A proline, its side chain curled back onto its own backbone, sits in a loop just ahead of a beta strand in our target, a response regulator from Luteibacter. Its ring offers a small nonpolar surface, and a 114-residue nanobody is modelled over it.

The target sequence: MSPAGAGLYLMTGPRIMLVEDEFLIAHVVSELLESEGMTVVGPYAAIQPAMAMLDGGERPDGAILDVNLAEQRVFSLADRLIELRVPIVFTTGYDASILPERYAGIPCLQKPVRIALVLDALGLTVPRSDETRPSSPREGQP

The starting nanobody: QVQLVESGGGLVQAGGSLRLSCAASGSTSLIFRMGWYRQAPGKQRELVAAILSSGYILYADSVKGRFTLSRDNAKNTVYLQMNSLKPEDTAVYYCNVRTYREYWGQGTQVTVSS

The two are predicted to dock like this:
């Protein structure tokens, strides 16, 4: 992560699970995550190794889940991560994706993903000191 | 919906200590990050310390070694132990909780007299 000149202030060191079965996409996203100081868990091309990692007691700091991998199987992994209080973001190759209602508040980003939006969706960015923020905490609690 | 209850602020002499607490209630199942920001008069709000759900903790450089953030997961409560306080630590301290949305406490005043 560029500490001073990046335009976004990002936390460094978090472990990010990536579930993506297209090799070139997984490679590019992994490189982008690593360039921001994250550690990539995976990438996994299927949910089974990701589940095994969670069953072994490891807990990532966030997860990027490809909706197009296998919709029903990705959703079982998503449910497991939510139970573990791991933030998730879905990615999709389509203009719109229909997600089960239980995910209505979870971000779904269209590929090719912009890494800054991914990190923000996972709660891994903090406001920069030079940004104007709402002056009252109530503005953020509707 | 998440509600935050802050406590522990006040007036203290330089070199002294205070402990802030923030308890989150309501829809707390998706809390990803809890922590503290502060805002001094005439300045922008800045991060003080935050803890991720994994236990990873981030501190602002200006408070490292003096402030310690801890969390009680059963109570959804974070504590900020502030030691070796300086006049420049004087600010309103805001509890911050992140789900897929940001939630802010009402703020508690910390005043450090020289």
């Amino acid at each position: 992560m560029s500490p001073a000149g990046a335009g976004l202030y990002l936390m460094t060191g978090p472990r990010i699970m990536l579930v993506e079965d297209e090799f070139l996409i997984a490679h590019v996203v992994s490189e982008l995550l690593e360039s921001e100081g994250m550690t990539v868990v995976g990438p996994y091309a299927a949910i089974q190794p990701a589940m095994a990692m969670l069953d072994g007691g490891e807990r990532p700091d966030g997860a990027i889940l490809d909706v197009n991998l296998a919709e029903q199987r990705v959703f079982s992994l998503a449910d497991r991560l939510i139970e573990l209080r791991v933030p998730i973001v879905f990615t999709t190759g389509y203009d719109a994706s229909i997600l089960p209602e239980r995910y209505a508040g979870i971000p779904c980003l269209q590929k090719p993903v912009r890494i800054a939006l991914v990190l923000d969706a996972l709660g891994l960015t903090v406001p920069r000191s030079d940004e104007t923020r709402p002056s009252s905490p109530r503005e953020g609690q509707p | 919906q998440v509600q935050l209850v802050e406590s522990g602020g006040g007036l203290v002499q330089a070199g002294g200590s205070l402990r802030l607490s923030c308890a989150a209630s309501g829809s707390t199942s998706l809390i990803f990050r809890m922590g503290w920001y502060r805002q001094a008069p005439g300045k922008q709000r800045e991060l003080v310390a935050a803890i991720l759900s994994s236990g990873y903790i981030l501190y602002a450089d200006s408070v490292k070694g003096r402030f310690t953030l801890s969390r009680d997961n059963a109570k959804n409560t974070v504590y900020l132990q502030m030691n070796s306080l300086k006049p420049e630590d004087t600010a309103v301290y805001y509890c911050n909780v992140r789900t897929y949305r940001e939630y802010w406490g009402q703020g508690t005043q910390v005043t450090v007299s020289s």

Every structure and outcome here is computed, with designs judged at their predicted interface and nothing measured. Numbering runs sequentially along each chain, without an antibody scheme.

At the start, the binder's Phe32 rests on that proline, Pro87. Binder residues Arg33, Arg98 and Tyr100 hydrogen-bond to the target's backbone, while CDR2 lies against target Asp61. Each mutant is built on the best design so far, the incumbent.

Here is the call for p.Tyr56Thr + p.Tyr100Leu: predicted binding is down. In the incumbent, Tyr56 hydrogen-bonds to the backbone of target Thr12. Tyr100 does the same at target Ile88 while laying its ring against Ile106 and Pro107. Threonine has a shorter reach, and leucine has neither ring nor hydroxyl. The mutant cannot be placed reliably on the target, so either loss might be responsible.

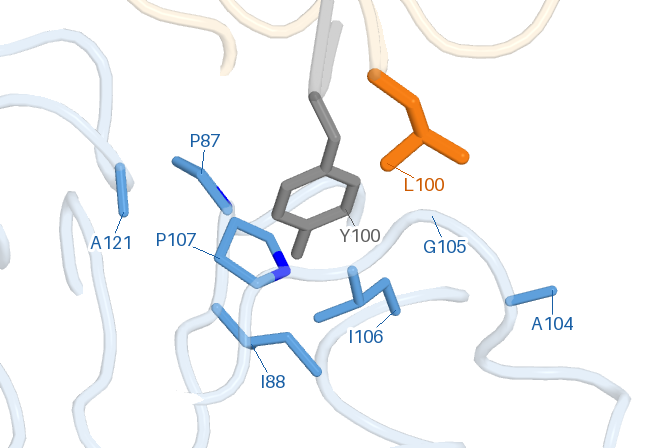
The p.Tyr100Leu substitution, with the old side chain gray, the new one orange, and target residues including Ile88, Ile106 and Pro107 blue. Dashes in these pictures mark polar contacts in a single prediction; the text follows the consensus of the predictions, so the two can differ.

The predicted effect of p.Thr28Gln + p.Arg98Glu + p.Tyr100Trp on binding is severely detrimental. The binder's Thr28 only grazes target Arg85, but its Arg98 donates a hydrogen bond to the backbone of target Asp120. Glutamate cannot do that, and it would bring a negative charge near an acidic residue. Tryptophan may also be too bulky at position 100, though no dependable pose emerges to check either idea.

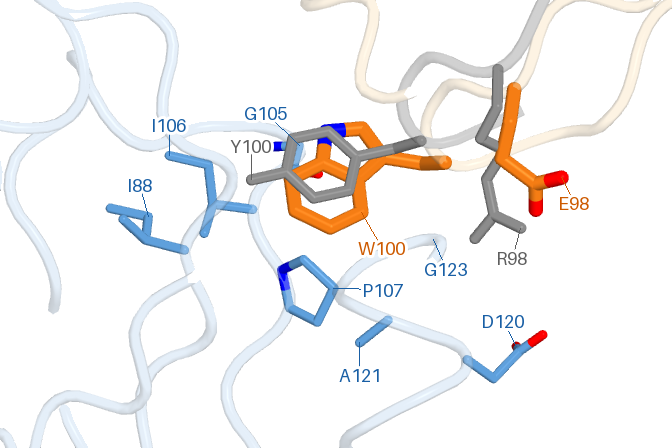
The p.Arg98Glu + p.Tyr100Trp substitutions near target Ile88, Ile106, Pro107 and Asp120.

Swapped into the incumbent, p.Arg33Tyr + p.Tyr100Arg + p.Glu102Gln sharply impairs modelled binding. The binder gives up the arginine that bonds to the backbone of target Gly123 and Thr125, and puts a charge where its Tyr100 meets nonpolar side chains. Both look costlier than changing Glu102, which merely brushes target Gln141, but the mutant's placement is too uncertain to tell.

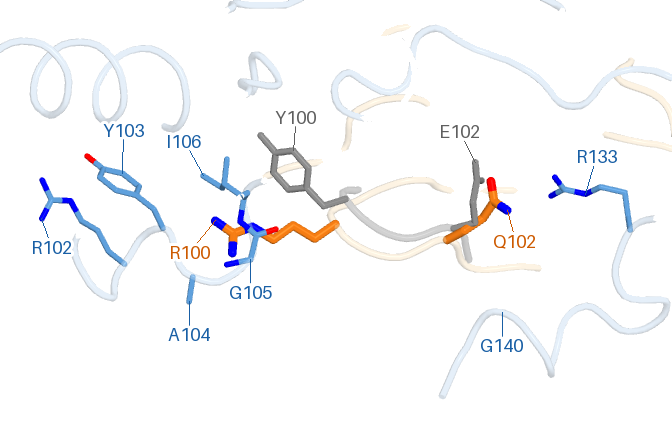
The p.Tyr100Arg + p.Glu102Gln substitutions laid onto the incumbent's pose, with target Gly105, Ile106 and Arg133.

Next comes p.Leu52Lys + p.Tyr103Val. Verdict: a predicted loss. In the incumbent, Leu52 leans on target Asp61 and Tyr103 on target Gln141. A lysine beside an aspartate might suggest a salt bridge, yet no convincing complex forms. Opposite charges need suitable geometry to repay the cost of shedding water, which may be the difficulty here.

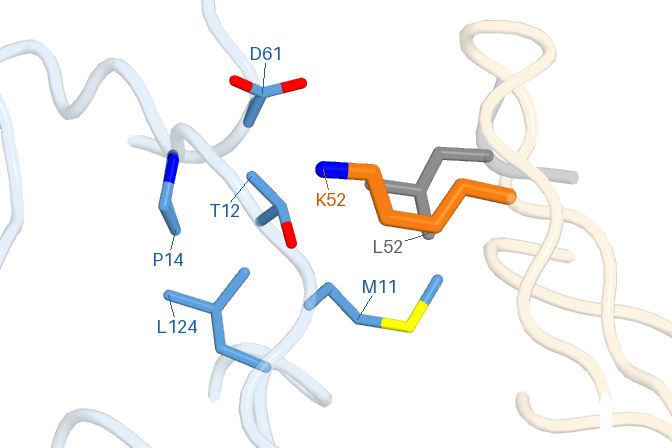
The p.Leu52Lys substitution among target Met11, Pro14, Asp61 and Leu124.

It seems that p.Leu52Tyr + p.Tyr100Phe + p.Tyr103Trp is inconsequential for predicted binding. The pose shifts, and the binder's Tyr52 meets target Pro87 and Leu124 while bonding to the backbone of Leu122 and Gly123. Its Phe100 forfeits the bond to target Ile88 but sits against Ile82, Gly105 and Ile106, and its Trp103 finds no lasting partner. Gains and losses plausibly cancel, so the hydroxyl at position 100 looks dispensable in this company.

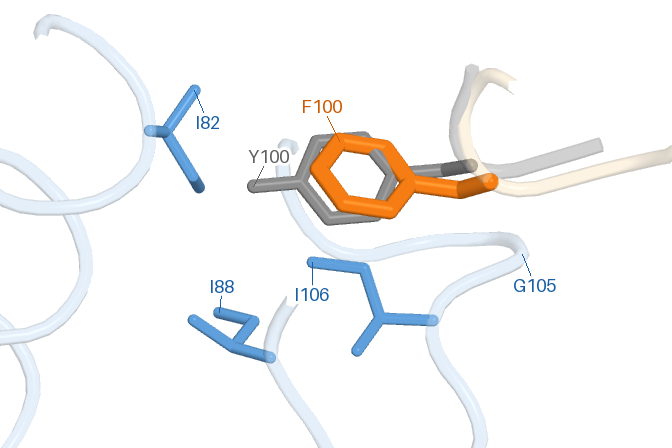
The p.Tyr100Phe substitution beside target Ile82, Ile88, Gly105 and Ile106, with the old binder laid onto the new pose.

For p.Thr28Val + p.Arg98Ser + p.Glu102Asn, the call is that computed binding is flat. None of the new side chains holds on to the target, and the bond to target Asp120 disappears. As the binder shifts, its Ser53 gains a hydrogen bond to target Arg59 and its Leu58 reaches target Leu124, perhaps in compensation. The starting design remains the incumbent.

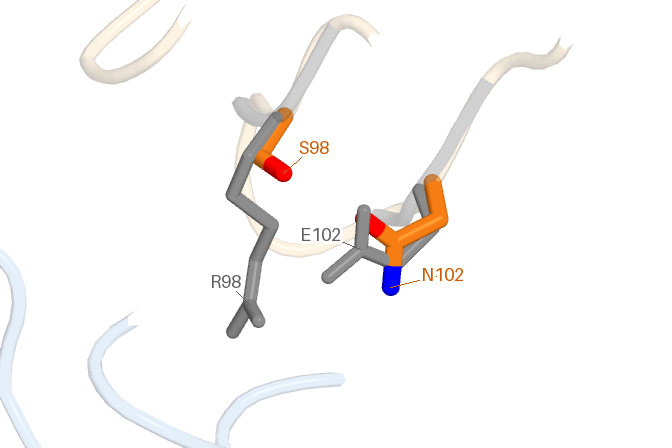
The p.Arg98Ser + p.Glu102Asn substitutions, with the old binder laid onto the new pose and no target residue close enough to draw.

The effect of p.Ser29Phe + p.Leu30Gly + p.Arg101Thr on predicted binding is strongly favorable. Where the binder's Ser29 hardly reaches target Arg85, Phe29 settles against target Ile82 and Ile106, whose branched hydrocarbon side chains suit an aromatic ring. Binder Leu30 has little contact to lose, and glycine may give CDR1 the freedom to turn. Thr101 gives up the old arginine's contact with target Pro142.

In the adjusted pose, the backbone of binder Thr28 bonds to target Arg85, and binder Arg33 and Leu58 meet target Val126. The new ring is the most tempting explanation, but the substitutions arrive together, and all three pass into the new incumbent.

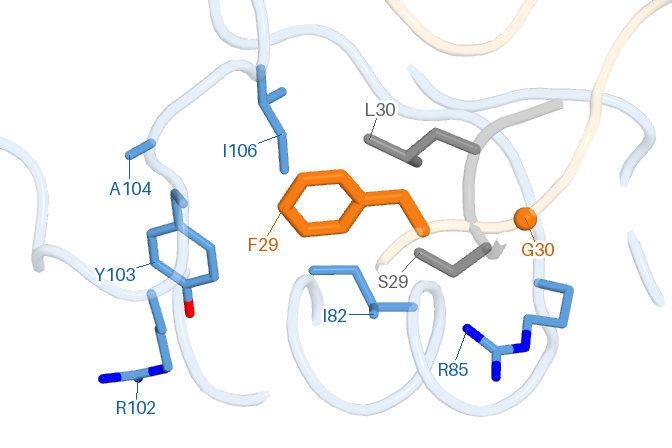
The p.Ser29Phe + p.Leu30Gly substitutions near target Ile82, Arg85 and Ile106, with the old binder laid onto the new pose.

Introduced into this incumbent, p.Phe29Ser + p.Gly30Leu + p.Thr101Gly greatly weakens expected binding. The binder's Ser29 makes a backbone hydrogen bond to target Arg85, but the ring's packing against Ile82 and Ile106 is gone, and several starting contacts return. Neither threonine nor glycine at binder position 101 steadily engages the target. That points to the Phe29 and Gly30 pair as the source of the previous gain, without separating them.

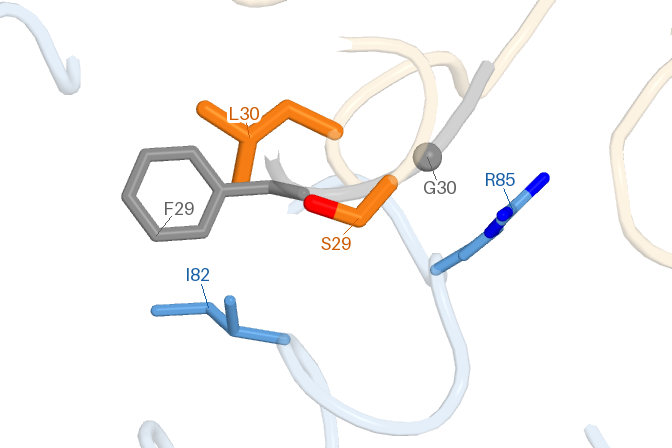
The p.Phe29Ser + p.Gly30Leu substitutions beside target Ile82 and Arg85, with the old binder laid onto the new pose.

Now take p.Phe32Trp + p.Tyr100Trp. Verdict: a loss in modelled binding. The binder's Trp32 spreads beyond target Pro87 to Arg85, Leu122 and Gly123. Its Trp100 touches target Ile82 and Ile106 but loses Pro107 and the bond to Ile88. The whole nanobody sits differently, suggesting that the larger rings find room only by disturbing a better arrangement.

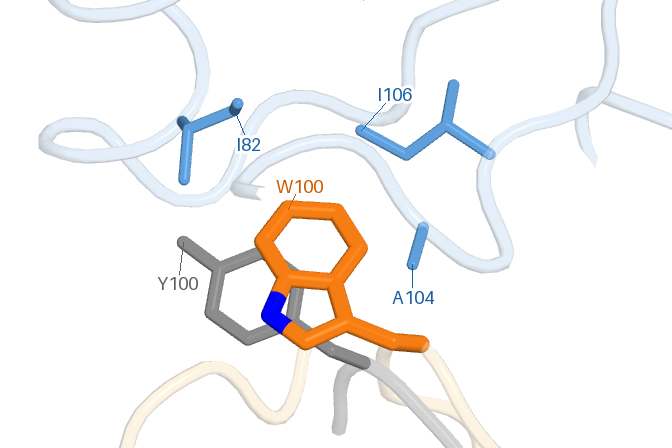
The p.Tyr100Trp substitution near target Ile82, Ala104 and Ile106, with the old binder laid onto the new pose.

Placed in the incumbent, p.Thr28Val + p.Leu58Ile + p.Tyr100Leu appears highly unfavorable to predicted binding. No trustworthy pose results. Binder Thr28 bonds to target Arg85 through its backbone, which valine retains, while isoleucine at position 58 could alter the fit against target Val126. Suspicion falls mainly on leucine at position 100, now shared by two poorly placed mutants, although neither tests it alone.

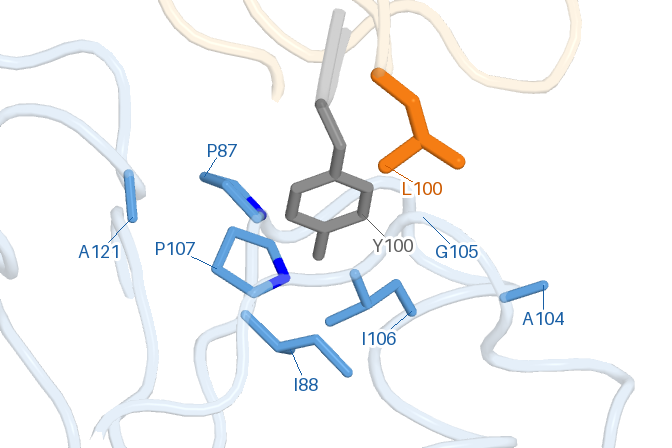
The p.Tyr100Leu substitution among target Pro87, Ile88, Ile106 and Pro107.

Here is the call for p.Leu52Trp + p.Thr99Ser: predicted binding is up. The incumbent's Leu52 touches target Leu124, whereas Trp52 spans Met11, Leu124 and Val126 and hydrogen-bonds to the backbone of Gly123. An indole seems well matched here, offering a broad nonpolar face and an NH donor. The pose shifts, and binder Tyr56 gains a bond to target Thr12. Position 99 has no stable contact before or after, making tryptophan the likelier contributor. Both substitutions are kept.

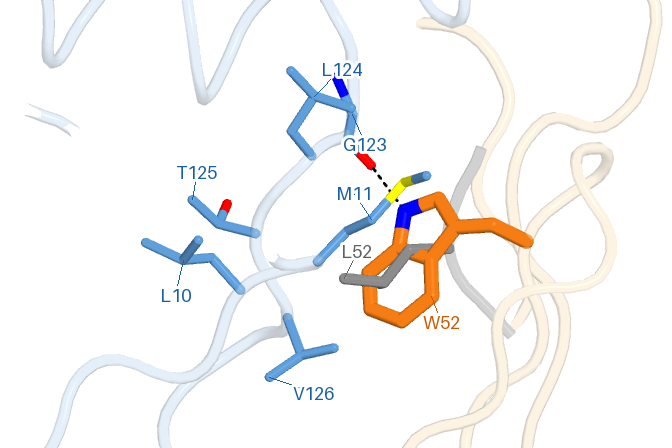
The p.Leu52Trp substitution with target Met11, Gly123, Leu124 and Val126.

The computed effect of p.Tyr56Leu + p.Tyr100His on binding is heavily detrimental. The binder's Leu56 trades target Met11 and Thr12 for Pro14. Its His100 lies against target Gly105 and Ile106, without tyrosine's bond to Ile88 or its contact with Pro107. A smaller, more polar ring may serve this patch poorly, though the change at position 56 could share the blame.

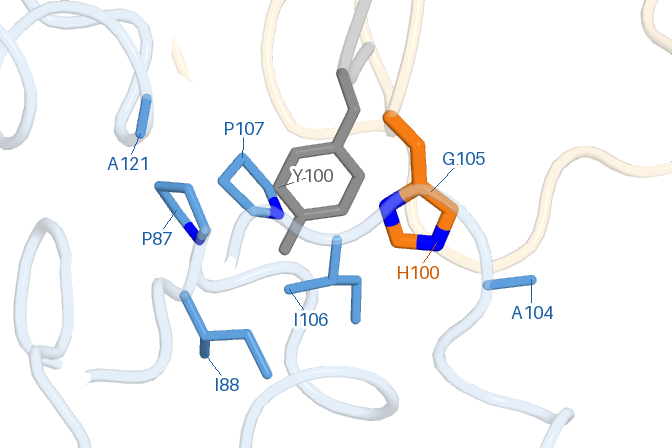
The p.Tyr100His substitution near target Ile88, Gly105, Ile106 and Pro107.

Swapped into the incumbent, p.Tyr56Thr + p.Ile57Thr boosts predicted binding. Local contacts do not explain why: binder Thr56 stays on target Met11 but loses the bond to Thr12, and position 57 has no regular partner either way. The gain may come from the shifted pose, in which the binder's framework Gln44 bonds to target Glu131 and its Arg45 pairs backbone to backbone with target Asp130.

Both threonines join the incumbent. The same p.Tyr56Thr appears in the losing first mutant, a reminder that a failed combination does not condemn each of its parts.

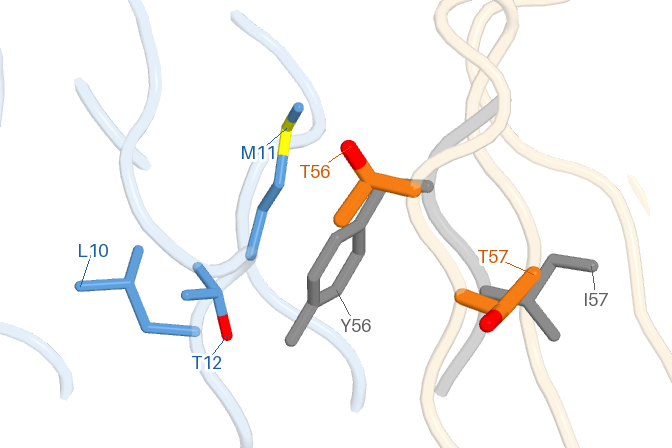
The p.Tyr56Thr + p.Ile57Thr substitutions beside target Leu10, Met11 and Thr12.

Consider p.Phe32Leu + p.Arg33Phe. Verdict: a large predicted loss. In the incumbent, Phe32 covers target Pro87, while Arg33 bonds to the backbone of target Thr125 and lies along Val126. Leucine lacks the flat face that favors proline, and a phenylalanine side chain cannot donate that bond. Either could explain why the model finds no credible placement.

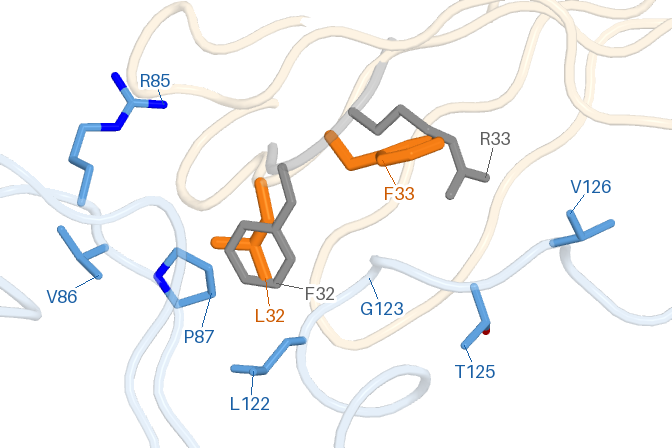
The p.Phe32Leu + p.Arg33Phe substitutions with target Pro87, Gly123, Thr125 and Val126.

It seems that p.Phe29Val + p.Phe32Tyr + p.Trp52Ile is very unfavorable to modelled binding. The binder's Tyr32 still covers target Pro87, but its Val29 only skims target Ile82 and Arg85. Its Ile52 touches target Met11 and Pro14, having lost Leu124 and the bond to Gly123. The short, branched replacements probably cannot reach the surfaces that the aromatic rings cover.

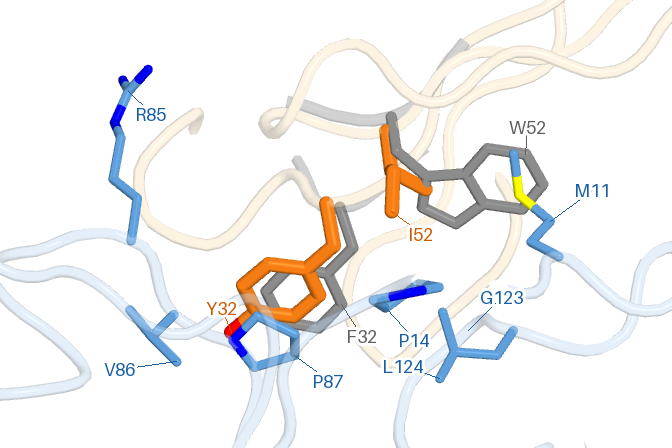
The p.Phe32Tyr + p.Trp52Ile substitutions among target Met11, Pro14, Pro87 and Leu124.

The call for p.Thr56Pro + p.Leu58Arg + p.Tyr100Asn is that expected binding is far down. The binder's Pro56 leaves target Met11, its Arg58 fails to replace leucine against target Tyr9, and its Asn100 keeps none of tyrosine's steady contacts. The framework's hydrogen bonds to target Asp130 and Glu131 also vanish as the pose moves, so the damage is probably spread across the interface.

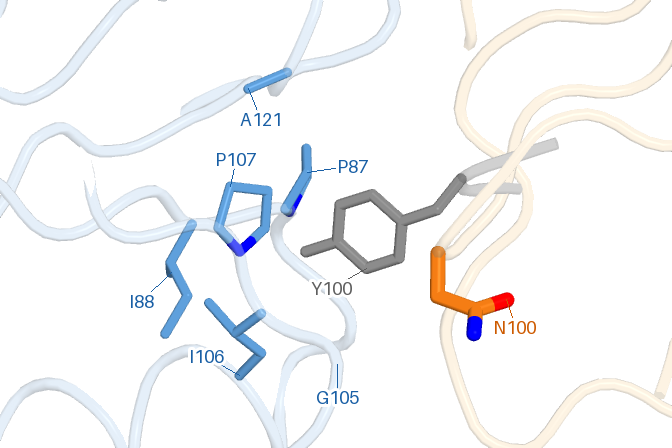
The p.Tyr100Asn substitution near target Ile88, Ile106 and Pro107.

The best design overall carries p.Ser29Phe + p.Leu30Gly + p.Leu52Trp + p.Tyr56Thr + p.Ile57Thr + p.Thr99Ser + p.Arg101Thr. It is predicted to bind far better than the start, and its interface is modelled with confidence.

Its sequence: QVQLVESGGGLVQAGGSLRLSCAASGSTFGIFRMGWYRQAPGKQRELVAAIWSSGTTLYADSVKGRFTLSRDNAKNTVYLQMNSLKPEDTAVYYCNVRSYTEYWGQGTQVTVSS

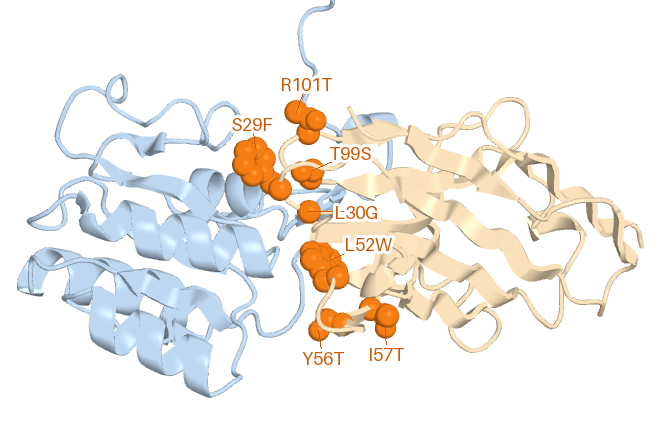
The whole final complex, with the target pale blue, the binder pale orange, and side chains that differ from the start as orange spheres.

For this target, the predictions favor aromatic side chains fitted to its nonpolar patches. The binder's Phe29, with glycine beside it, covers target Ile82 and Ile106, and its Phe32 covers target Pro87. Its Trp52 lies across target Met11 and Leu124, and its Tyr100 against target Ile106 and Pro107, each also bonding to the target's backbone. Around these rings, the favored design keeps a hydrogen-bond donor in Arg33, modest side chains at positions 56 and 58, and framework contacts with target Asp130 and Glu131.

The predictions discourage shrinking the ring at position 29, putting lysine or isoleucine at 52, or exchanging Arg33 for an aromatic residue. At position 100, phenylalanine is the only replacement found in a mutant that holds level; leucine, tryptophan, arginine, histidine and asparagine all appear in losing ones. Because every mutant combines substitutions, these preferences are inferences, but they point toward rings sized to each patch, with a donor where the target's backbone is within reach.